The target is shufflon protein B from Enterobacteriaceae; the sequence used may be only one of its domains.

Target sequence: MLTSKEAKNNANNHSLQACQSGTWRKVGSGELQIATAQATGWRFPGATATCPTGKRVTGGGGICTSRTGYIWLTRSFPSANNSWSAACDTTEDQNGSITVYAICQ

Starting binder, a minibinder of 63 residues: MKEVEFEYEDGKVSRIVIRLYSEKGNQAHLQFDDLPPDASDEEIEEALELLEEMAEKALELMQ

Structure prediction before any mutation:
């Protein structure tokens, strides 16, 4: 059974702009970098996070939020060799927000 | 609620998934897909640590 170590905060300055990278970690033989993208949209917010030139996506995710909590993640997948896409459905006539992460190596 | 899942191929971890659900109903999925087939336990822990840090930030957004 693998257990997590207590997290070290090394990834703290990438949340303010879509597709901005600025965080890295080493896993395996390469450096990891996080790309982000954010969108707000009526009913179906979606976004694509794209890795910097020369890096490929090795993971990712999406965060779906709404004022009411009536929202669910409908897609989250590597949409290209260097990108991760995700989308939400708010289930009601309202805005929702998505933050997409691509883990780049 | 936080759920951590490890997927295996040939007895070795190939993917790590964290799923998050807030009490209000917001949700997130985070995953690391391309672990090397010869990843050591330490490399797997480093990938998990990255996902856990992303999960903590995600929970802050999901309130």
């Amino acid at each position: 059974m693998l257990t997590s170590k207590e997290a070290k905060n090394n990834a703290n300055n990438h949340s303010l702009q879509a597709c901005q990278s600025g965080t890295w970690r080493k896993v395996g033989s390469g450096e990891l970098q996080i790309a982000t993208a954010q969108a707000t949209g009526w009913r179906f917010p979606g976004a694509t996070a794209t890795c910097p030139t020369g890096k490929r996506v090795t993971g990712g995710g999406g965060i779906c939020t709404s004022r009411t909590g009536y929202i669910w993640l409908t897609r989250s997948f590597p949409s290209a060799n260097n990108s991760w896409s995700a989308a939400c459905d708010t289930t009601e006539d309202q805005n929702g927000s998505i933050t997409v992460y691509a883990i780049c190596q | 609620m936080k759920e951590v899942e490890f997927e295996y191929e040939d007895g070795k971890v190939s993917r790590i998934v964290i799923r998050l659900y807030s009490e209000k109903g917001n949700q997130a999925h985070l995953q690391f897909d391309d672990l090397p087939p010869d990843a050591s336990d330490e490399e797997i822990e480093e990938a998990l640590e990255l996902l856990e840090e992303m999960a903590e930030k995600a929970l802050e957004l999901m309130q």

Every structure and every effect on binding described here was computed, and none was measured in the laboratory.

## Step 1: Phe32 and Asp33

Evaluated tryptophan in place of Phe32 and asparagine in place of Asp33. This binder was predicted to bind more weakly than the baseline, at this point the starting design. Phe32, on the binder's third strand, had packed against the target's Val27, Leu32, Thr58 and Ile103. Trp32 lost Val27 but gained a hydrogen bond to Thr58. In the following loop, Asn33 kept the backbone pairing with Thr58 and touched the target's Trp84. The lost nonpolar contact with Val27 may have mattered, though the two mutations cannot be separated. The starting design remained the baseline.

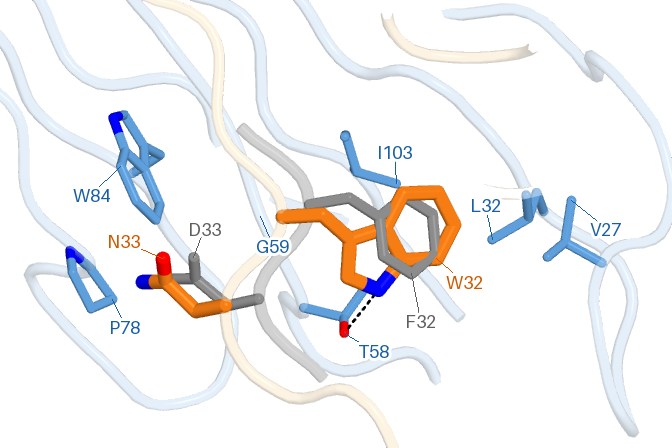
Binder mutations Phe32 to tryptophan and Asp33 to asparagine, with old side chains gray, new ones orange and target residues, including Val27, Thr58 and Trp84, blue. Only one of the repeated predictions is pictured each time, with dashes for its possible hydrogen bonds; the discussion ignores those that don't recur across predictions.

## Step 2: Leu30, Ile44, Glu46 and Ala58

The complex formed by the target and the binder bearing isoleucine in place of Leu30, lysine in place of Ile44, phenylalanine in place of Glu46 and glycine in place of Ala58 was likely much looser than with the baseline. Leu30, on strand 3, had packed against the target's Tyr101, and Ala58, on the helix, against Ile63. Ile44 had no steady contact, and Glu46 only brushed the target. The model could not place the new binder reliably, so its contacts cannot be read. Glycine's lack of a side chain at 58 may have contributed, but four mutations came together. The baseline did not change.

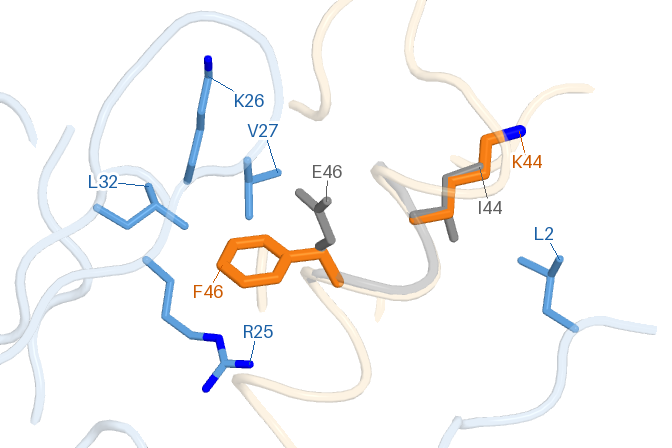
Phenylalanine in place of Glu46 and lysine in place of Ile44, laid onto the earlier design's pose near the target's Arg25, Lys26 and Val27.

## Step 3: Phe6 and Gln31

The change of Phe6 to isoleucine and Gln31 to phenylalanine was predicted to hurt binding badly. Position 6, on the first strand, had no steady contact with the target before or after. On strand 3, Phe31 kept what Gln31 had: backbone pairing with the target's Gly60 and packing against Trp84. Away from the mutations, the binder's Glu49 lost its salt bridge with the target's Arg25. That lost charge pairing may account for part of the drop, but the contacts do not explain its size. The starting design was kept.

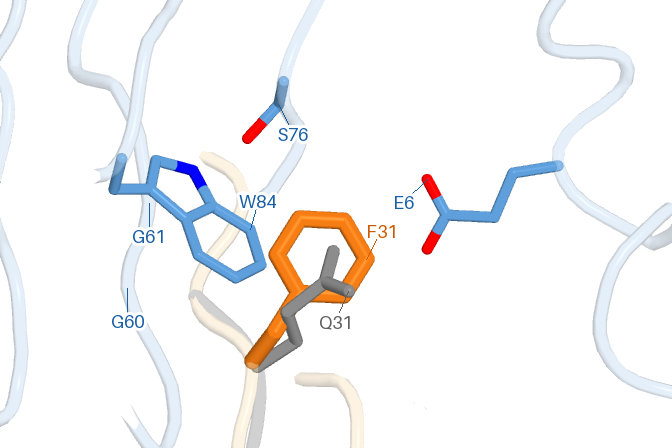
Phenylalanine in place of Gln31, with the old binder laid onto the new pose, near the target's Gly60, Gly61 and Trp84.

## Step 4: Tyr21, His29, Phe32 and Leu61

What was modeled in this step was arginine in place of Tyr21, alanine in place of His29, tryptophan in place of Phe32 and isoleucine in place of Leu61, and it appeared to enhance binding to the target. Arg21, on strand 2, packed against the target's Trp72, where Tyr21 had made no steady contact. Ala29 gave up packing on Leu73 but kept its backbone pairing with Gly62. Trp32 held all of Phe32's contacts, including Val27, and added a hydrogen bond to Thr58. On the helix, Ile61 settled against Ile63. The added nonpolar contact and hydrogen bond may have helped, though no single mutation can take the credit. All four entered the new baseline.

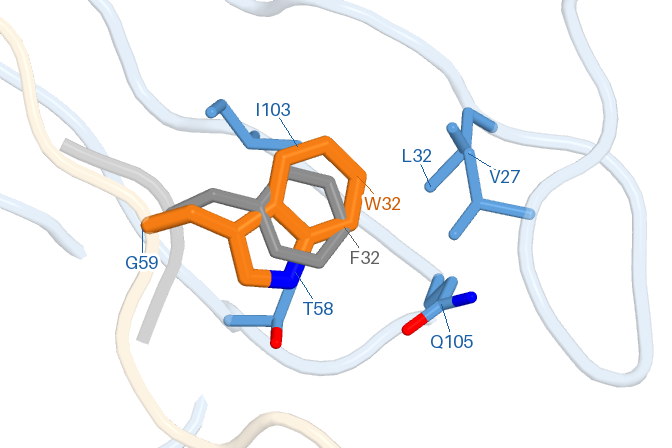
Tryptophan in place of Phe32, near the target's Val27, Leu32, Thr58 and Ile103.

## Step 5: Arg21, Lys24, Leu30 and Gln31

In this binder, valine in place of Arg21, phenylalanine in place of Lys24, threonine in place of Leu30 and glycine in place of Gln31 sharply reduced predicted binding. In the baseline, Arg21 packed against the target's Trp72, while Lys24, in the loop before strand 3, bonded to the backbone of Arg67 and lay against Thr68 and Gly69. Leu30 covered Tyr101, and Gln31 covered Trp84. No dependable pose emerged for the variant. Smaller side chains at 30 and 31 probably offered less surface to the two aromatic residues, but the blame cannot be divided. None of these mutations was carried forward.

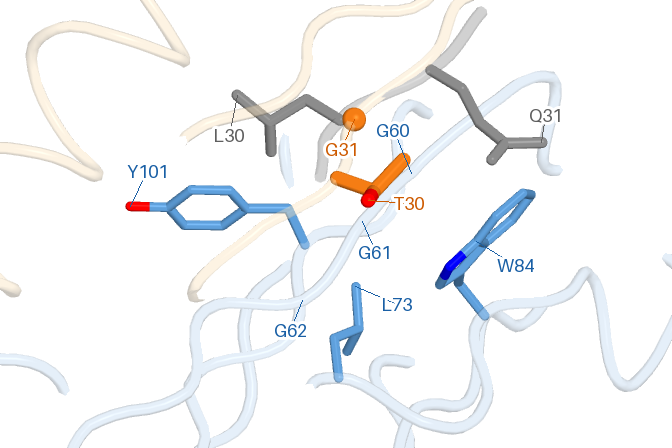
Glycine in place of Gln31 and threonine in place of Leu30, laid onto the earlier design's pose near the target's Trp84 and Tyr101.

## Step 6: Ala28, Leu30, Ala58 and Ile61

In terms of binding the target, lysine in place of Ala28, proline in place of Leu30, lysine in place of Ala58 and tyrosine in place of Ile61 presumably made the binder far inferior to the baseline. Ala28, Ala58 and Ile61 had all packed against the target's Ile63, and Leu30 against Tyr101. The variant's placement was too uncertain to show what replaced them. A likely problem was the pair of positive charges introduced beside nonpolar Ile63, although the proline and tyrosine changed as well. The baseline from step 4 stood.

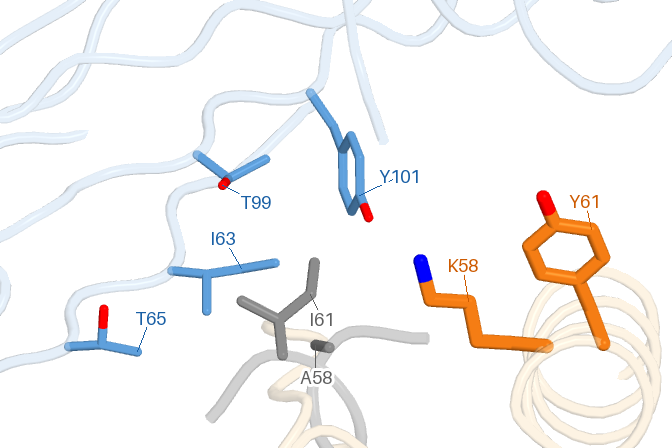
Tyrosine in place of Ile61 and lysine in place of Ala58, laid onto the earlier design's pose near the target's Ile63, Thr65, Thr99 and Tyr101.

## Step 7: Gly25, Ala29, Leu51 and Glu53

Evaluated aspartate in place of Gly25, glycine in place of Ala29, proline in place of Leu51 and valine in place of Glu53. This binder was predicted to bind far more weakly than the baseline. Glu53, on the helix, had formed a salt bridge with the target's Arg25, which uncharged valine cannot do. Ala29 had paired its backbone with Gly62, while Gly25 and Leu51 had made only light contact. The modeled complex lost its definition. Proline tends to break helices, so position 51 is one plausible source of trouble among four. The baseline was unchanged.

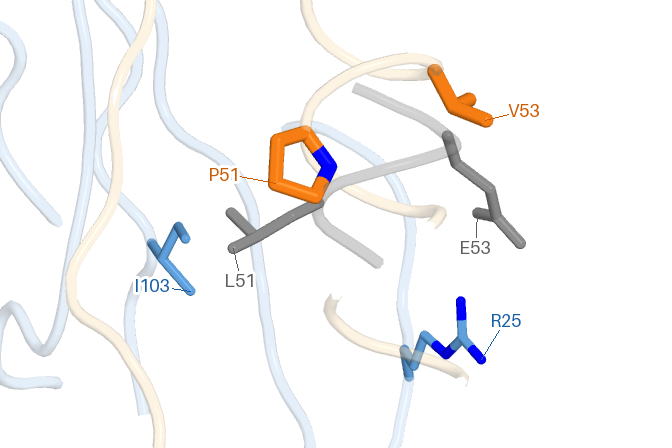
Valine in place of Glu53 and proline in place of Leu51, laid onto the earlier design's pose near the target's Arg25 and Ile103.

## Step 8: Asn26, Gln27, Ala29 and Glu49

The complex formed by the target and the binder bearing aspartate in place of Asn26, glutamate in place of Gln27, methionine in place of Ala29 and alanine in place of Glu49 was likely no different in strength from the baseline's. Asp26 kept the contacts of Asn26 with the target's Thr65 and Ser66. Glu27 kept its hydrogen bonds to Cys64 and Leu73 but lost Trp72. Met29 gained packing on Leu73, while Ala49 gave up the salt bridge with Arg25. The added nonpolar contact may have offset the lost charge pair. These mutations were not kept.

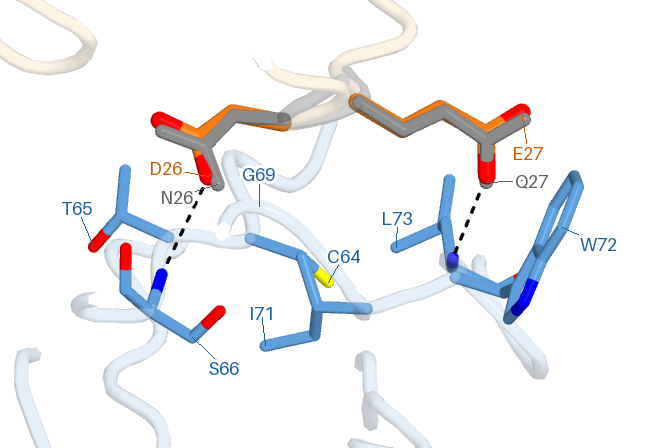
Glutamate in place of Gln27 and aspartate in place of Asn26, near the target's Cys64, Thr65, Ser66 and Trp72.

## Step 9: Gln27 and Asp34

The change of Gln27 to valine and Asp34 to glutamine was predicted to be neutral for binding. Val27 preserved the backbone pairing with the target's Cys64 and the packing on Trp72 and Leu73, but lacked the side-chain hydrogen bond to Leu73's backbone. In the loop after strand 3, Gln34 gained backbone pairing and packing with Thr58, which Asp34 had only grazed. Elsewhere, the binder's Met62 lost Thr65. Gains and losses may simply have balanced. The step 4 design remained the baseline.

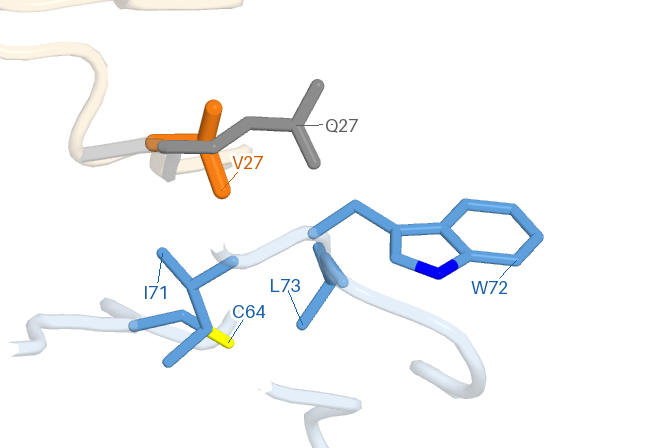
Valine in place of Gln27, near the target's Cys64, Ile71, Trp72 and Leu73.

## Step 10: Ala28 and Ala29

What was modeled in this step was glycine in place of Ala28 and proline in place of Ala29, and it appeared to impair binding to the target severely. Both positions lie in the middle of strand 3. Ala28 had packed against the target's Ile63, and Ala29 had paired its backbone with Gly62. The prediction gave no trustworthy arrangement for the variant. Proline's rigid ring fits poorly within a paired strand, which may be the main reason, though glycine arrived with it. Both alanines stayed in the baseline.

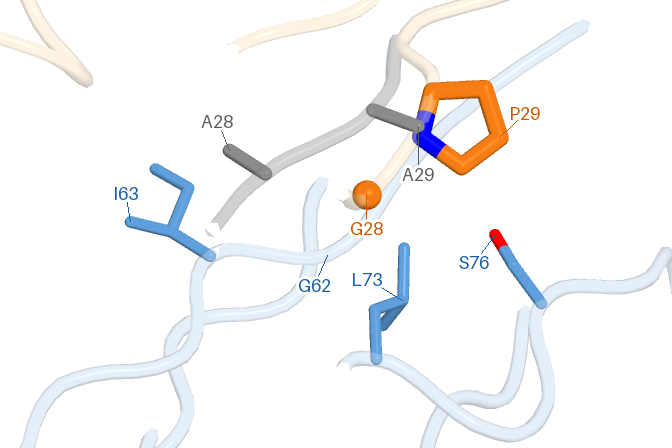
Proline in place of Ala29 and glycine in place of Ala28, laid onto the earlier design's pose near the target's Gly62, Ile63 and Leu73.

## Step 11: Arg21, Trp32, Met54 and Met62

In this binder, methionine in place of Arg21, tyrosine in place of Trp32, valine in place of Met54 and leucine in place of Met62 did not alter predicted binding appreciably. The binder shifted on the target. Met21 lost Trp72, and Tyr32 lost Leu32 and Ile103 but gained a hydrogen bond to Gln105. On the helix, Val54 kept its nonpolar contacts and added Leu32, while Leu62 kept Ile63 but not Thr65. A new salt bridge joined the binder's Asp34 to the target's Arg56. Such gains may have covered the losses. The baseline was retained.

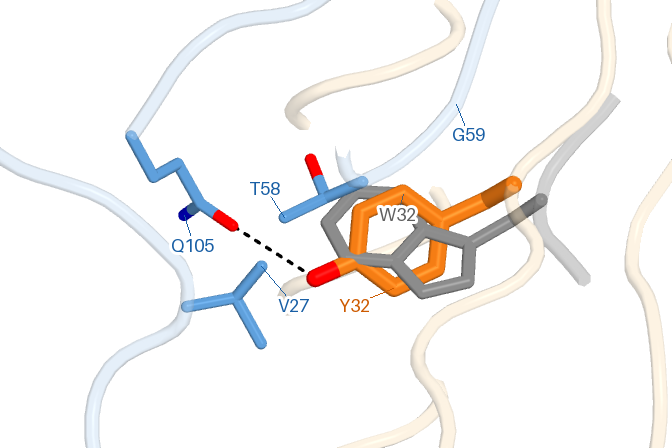
Tyrosine in place of Trp32, with the old binder laid onto the new pose, near the target's Val27, Thr58 and Gln105.

## Step 12: Arg21, Ala28, Gln31 and Leu50

In terms of binding the target, phenylalanine in place of Arg21, glycine in place of Ala28, methionine in place of Gln31 and valine in place of Leu50 presumably made the binder on par with the baseline. The pose moved again. Phe21 found no steady partner, and Gly28 barely reached Ile63. Met31 kept the pairing with the target's Gly60 and the packing on Trp84. Val50, on the helix, rested on Leu32, which Leu50 had only skimmed. That nonpolar contact may have made up for losses elsewhere. The set was not adopted.

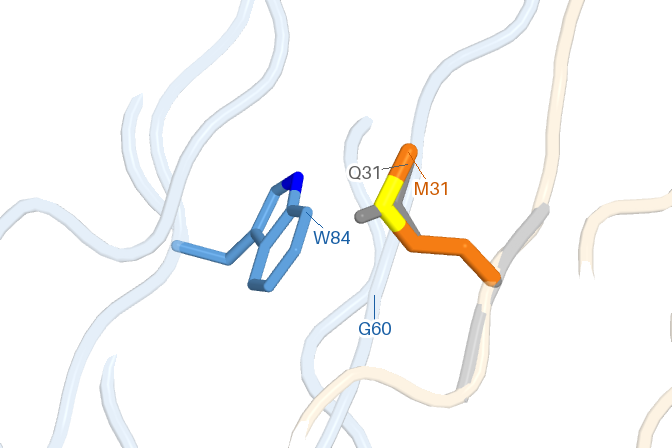
Methionine in place of Gln31, near the target's Gly60 and Trp84.

## Step 13: Leu50 and Ala58

Evaluated methionine in place of Leu50 and arginine in place of Ala58. This binder was predicted to bind far more weakly than the baseline. Both positions are on the helix. Leu50 had lain lightly near the target's Arg25, Leu32, Ile34 and Ile103, and Ala58 had packed against Ile63. The variant could not be docked convincingly. A large, charged arginine probably suited the spot beside Ile63 poorly, but methionine's share is unknown. The baseline held.

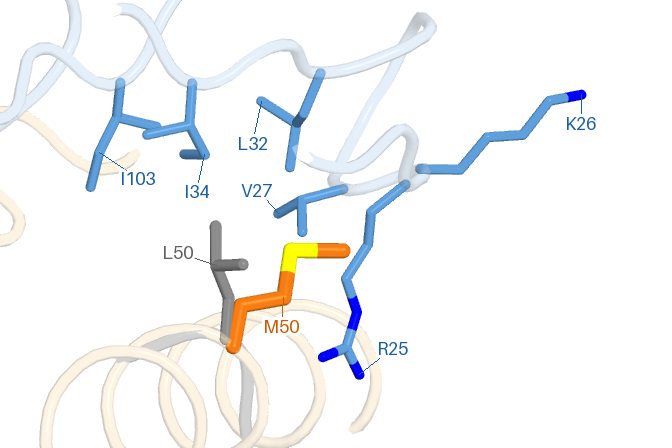
Methionine in place of Leu50, laid onto the earlier design's pose near the target's Arg25, Leu32, Ile34 and Ile103.

## Step 14: Gln31 and Asp33

The complex formed by the target and the binder bearing phenylalanine in place of Gln31 and valine in place of Asp33 was likely far looser than with the baseline. Gln31 had paired with the target's Gly60 and packed on Trp84, and Asp33 had formed backbone hydrogen bonds with Thr58. The new interface was not resolved with any certainty. Both mutations swapped a polar side chain for a nonpolar one, but the contacts do not show why this failed. Neither was carried forward.

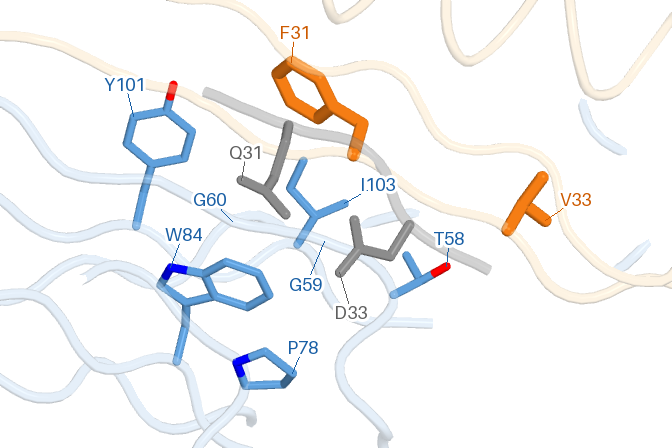
Phenylalanine in place of Gln31 and valine in place of Asp33, near the target's Thr58, Gly60, Pro78 and Trp84.

## Step 15: Leu50 and Met54

The change of Leu50 to valine and Met54 to leucine was predicted to help binding. Val50 packed against the target's Trp24 and Leu32, where Leu50 had touched its neighbors only loosely. One helical turn on, Leu54 kept Met54's contacts with Ile34, Tyr101 and Ile103. The binder's Ile61 also gained Thr99. Firmer nonpolar packing along the helix is a reasonable explanation, shared between the two mutations. Val50 and Leu54 joined the step 4 mutations in the new baseline.

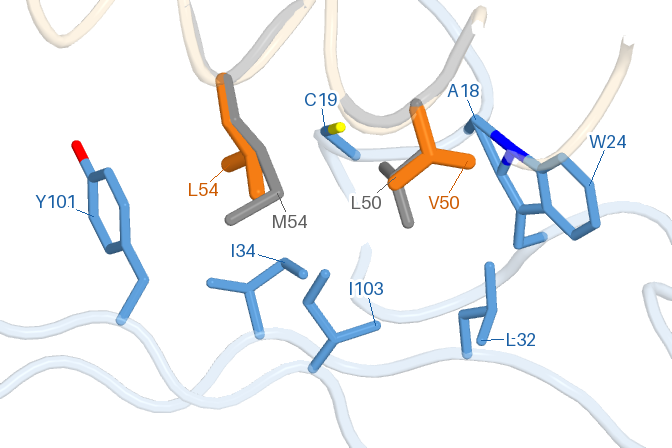
Leucine in place of Met54 and valine in place of Leu50, with the old binder laid onto the new pose, near the target's Trp24, Leu32, Ile34 and Tyr101.

## Step 16: Gln27, Ala28, Leu30 and Glu53

What was modeled in this step was methionine in place of Gln27, tryptophan in place of Ala28, lysine in place of Leu30 and aspartate in place of Glu53, and it appeared to impair binding to the target severely. Gln27 had bonded to the target's Cys64 and Leu73, Ala28 had met Ile63, Leu30 had covered Tyr101, and Glu53 had lain against Leu16. The variant had no well-defined pose. Tryptophan is far bulkier than alanine and may not have fitted at 28, though any of the four could be responsible. The step 15 design remained the baseline.

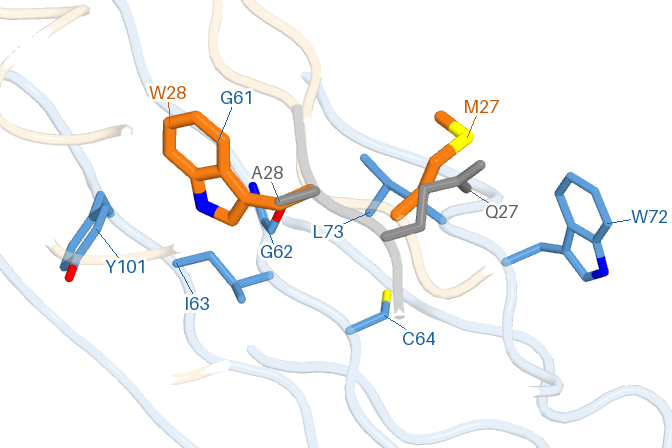
Methionine in place of Gln27 and tryptophan in place of Ala28, laid onto the earlier design's pose near the target's Ile63, Cys64 and Trp72.

## Step 17: Asp41 and Ile61

In this binder, glycine in place of Asp41 and tyrosine in place of Ile61 reduced predicted binding. Asp41, near the start of the helix, had touched the target's Leu2, and Gly41 did not. Ile61 had packed against Ile63 and Thr99, whereas Tyr61 only skirted Ile63, Thr65 and Tyr101. The binder's Met62 also lost Thr65. The larger, more polar tyrosine was perhaps a poorer match for Ile63, but Asp41 changed too. The baseline kept both original residues.

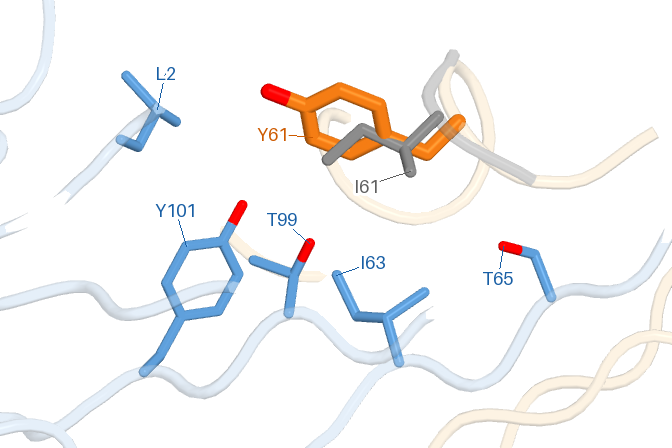
Tyrosine in place of Ile61, near the target's Ile63, Thr65, Thr99 and Tyr101.

## Step 18: Lys24, Glu43, Glu46 and Leu51

In terms of binding the target, arginine in place of Lys24, glycine in place of Glu43, glutamine in place of Glu46 and glutamine in place of Leu51 presumably made the binder far inferior to the baseline. Arg24 reproduced Lys24's contacts with the target's Arg67, Thr68 and Gly69. The three helix positions had touched the target only lightly. The pose shifted, and the binder's Asp33 and Ile61 lost Trp84 and Thr99. Glycine may have loosened the helix, but the contacts do not account for so large a drop. Nothing was carried forward.

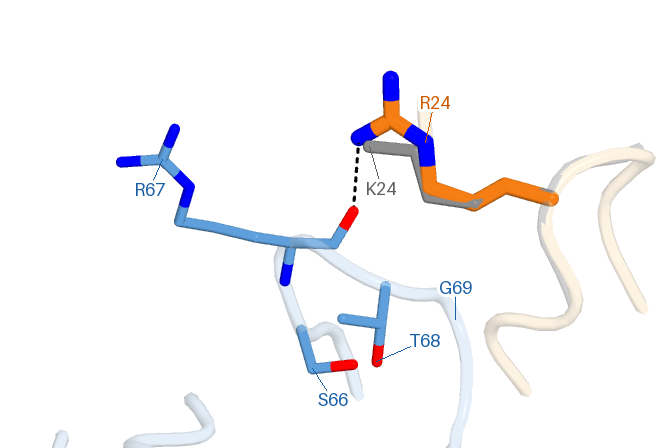
Arginine in place of Lys24, near the target's Ser66, Arg67, Thr68 and Gly69.

## Step 19: Lys24 and Asp33

Evaluated glutamine in place of Lys24 and phenylalanine in place of Asp33. This binder was predicted to bind more strongly than the baseline. Gln24 kept the hydrogen bond to the backbone of the target's Arg67 and the packing on Thr68 and Gly69. Phe33 kept its backbone pairing with Thr58 and spread over Val57, Thr58, Gly59, Pro78 and Trp84, where Asp33 had packed only on Trp84. The binder's Leu30 moved from Tyr101 to Gly61. The broad aromatic contact at 33 probably helped most, though this was not tested alone. Both mutations were kept.

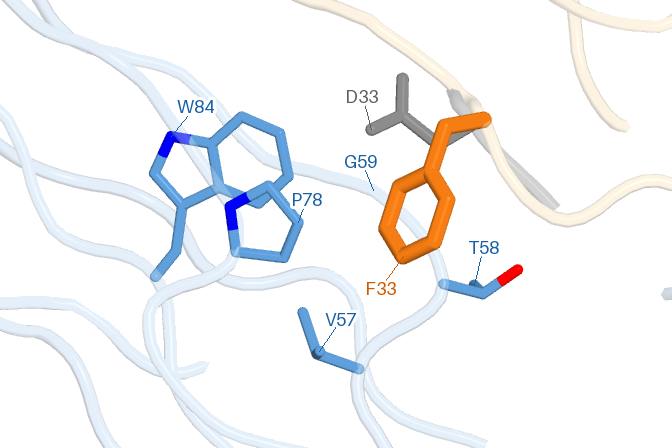
Phenylalanine in place of Asp33, near the target's Val57, Thr58, Pro78 and Trp84.

## What this target wants from a binder

The step 19 design was the best overall, and was predicted to bind far more strongly than the starting design.

Final binder sequence: MKEVEFEYEDGKVSRIVIRLRSEQGNQAALQWFDLPPDASDEEIEEALEVLEELAEKALEIMQ

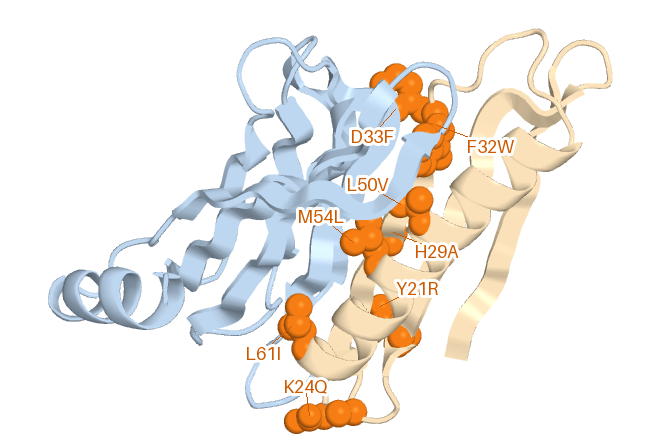
The whole final complex, with the target pale blue, the binder pale orange and the side chains that differ from the start shown as orange spheres.

The predictions favor a binder whose third strand pairs with the target's strand from Thr58 to Cys64, through the backbones of residues 27, 29, 31 and 33. Proline at 29 or 30 appeared only in sets that failed. At 32, a large aromatic residue suits the target's Val27, Leu32, Thr58 and Ile103; tryptophan is in the best design, although it also appeared in a weaker one. At 33, phenylalanine beside Pro78 and Trp84 looks favorable, whereas asparagine and valine came in weaker sets.

Around the target's Ile63, the predictions favor small or modest nonpolar side chains: alanine at 28 and 58, and isoleucine at 61. Lysine or arginine here, tryptophan at 28 and tyrosine at 61 all belonged to losing sets. Glycine at 28 was tolerated once. Farther along the helix, valine at 50 and leucine at 54 suit the nonpolar surface around Leu32, Ile34 and Ile103.

Polar contacts frame this core. Glutamine at 24 can reach the backbone of Arg67, and glutamates at 49 and 53 can pair with Arg25, though losing Glu49 was once tolerated. Position 27 accepted glutamate or valine, and 31 accepted methionine, but phenylalanine at 31 was in two sets that fell far behind. Because most mutations were tested in groups, these are leanings to test, not rules.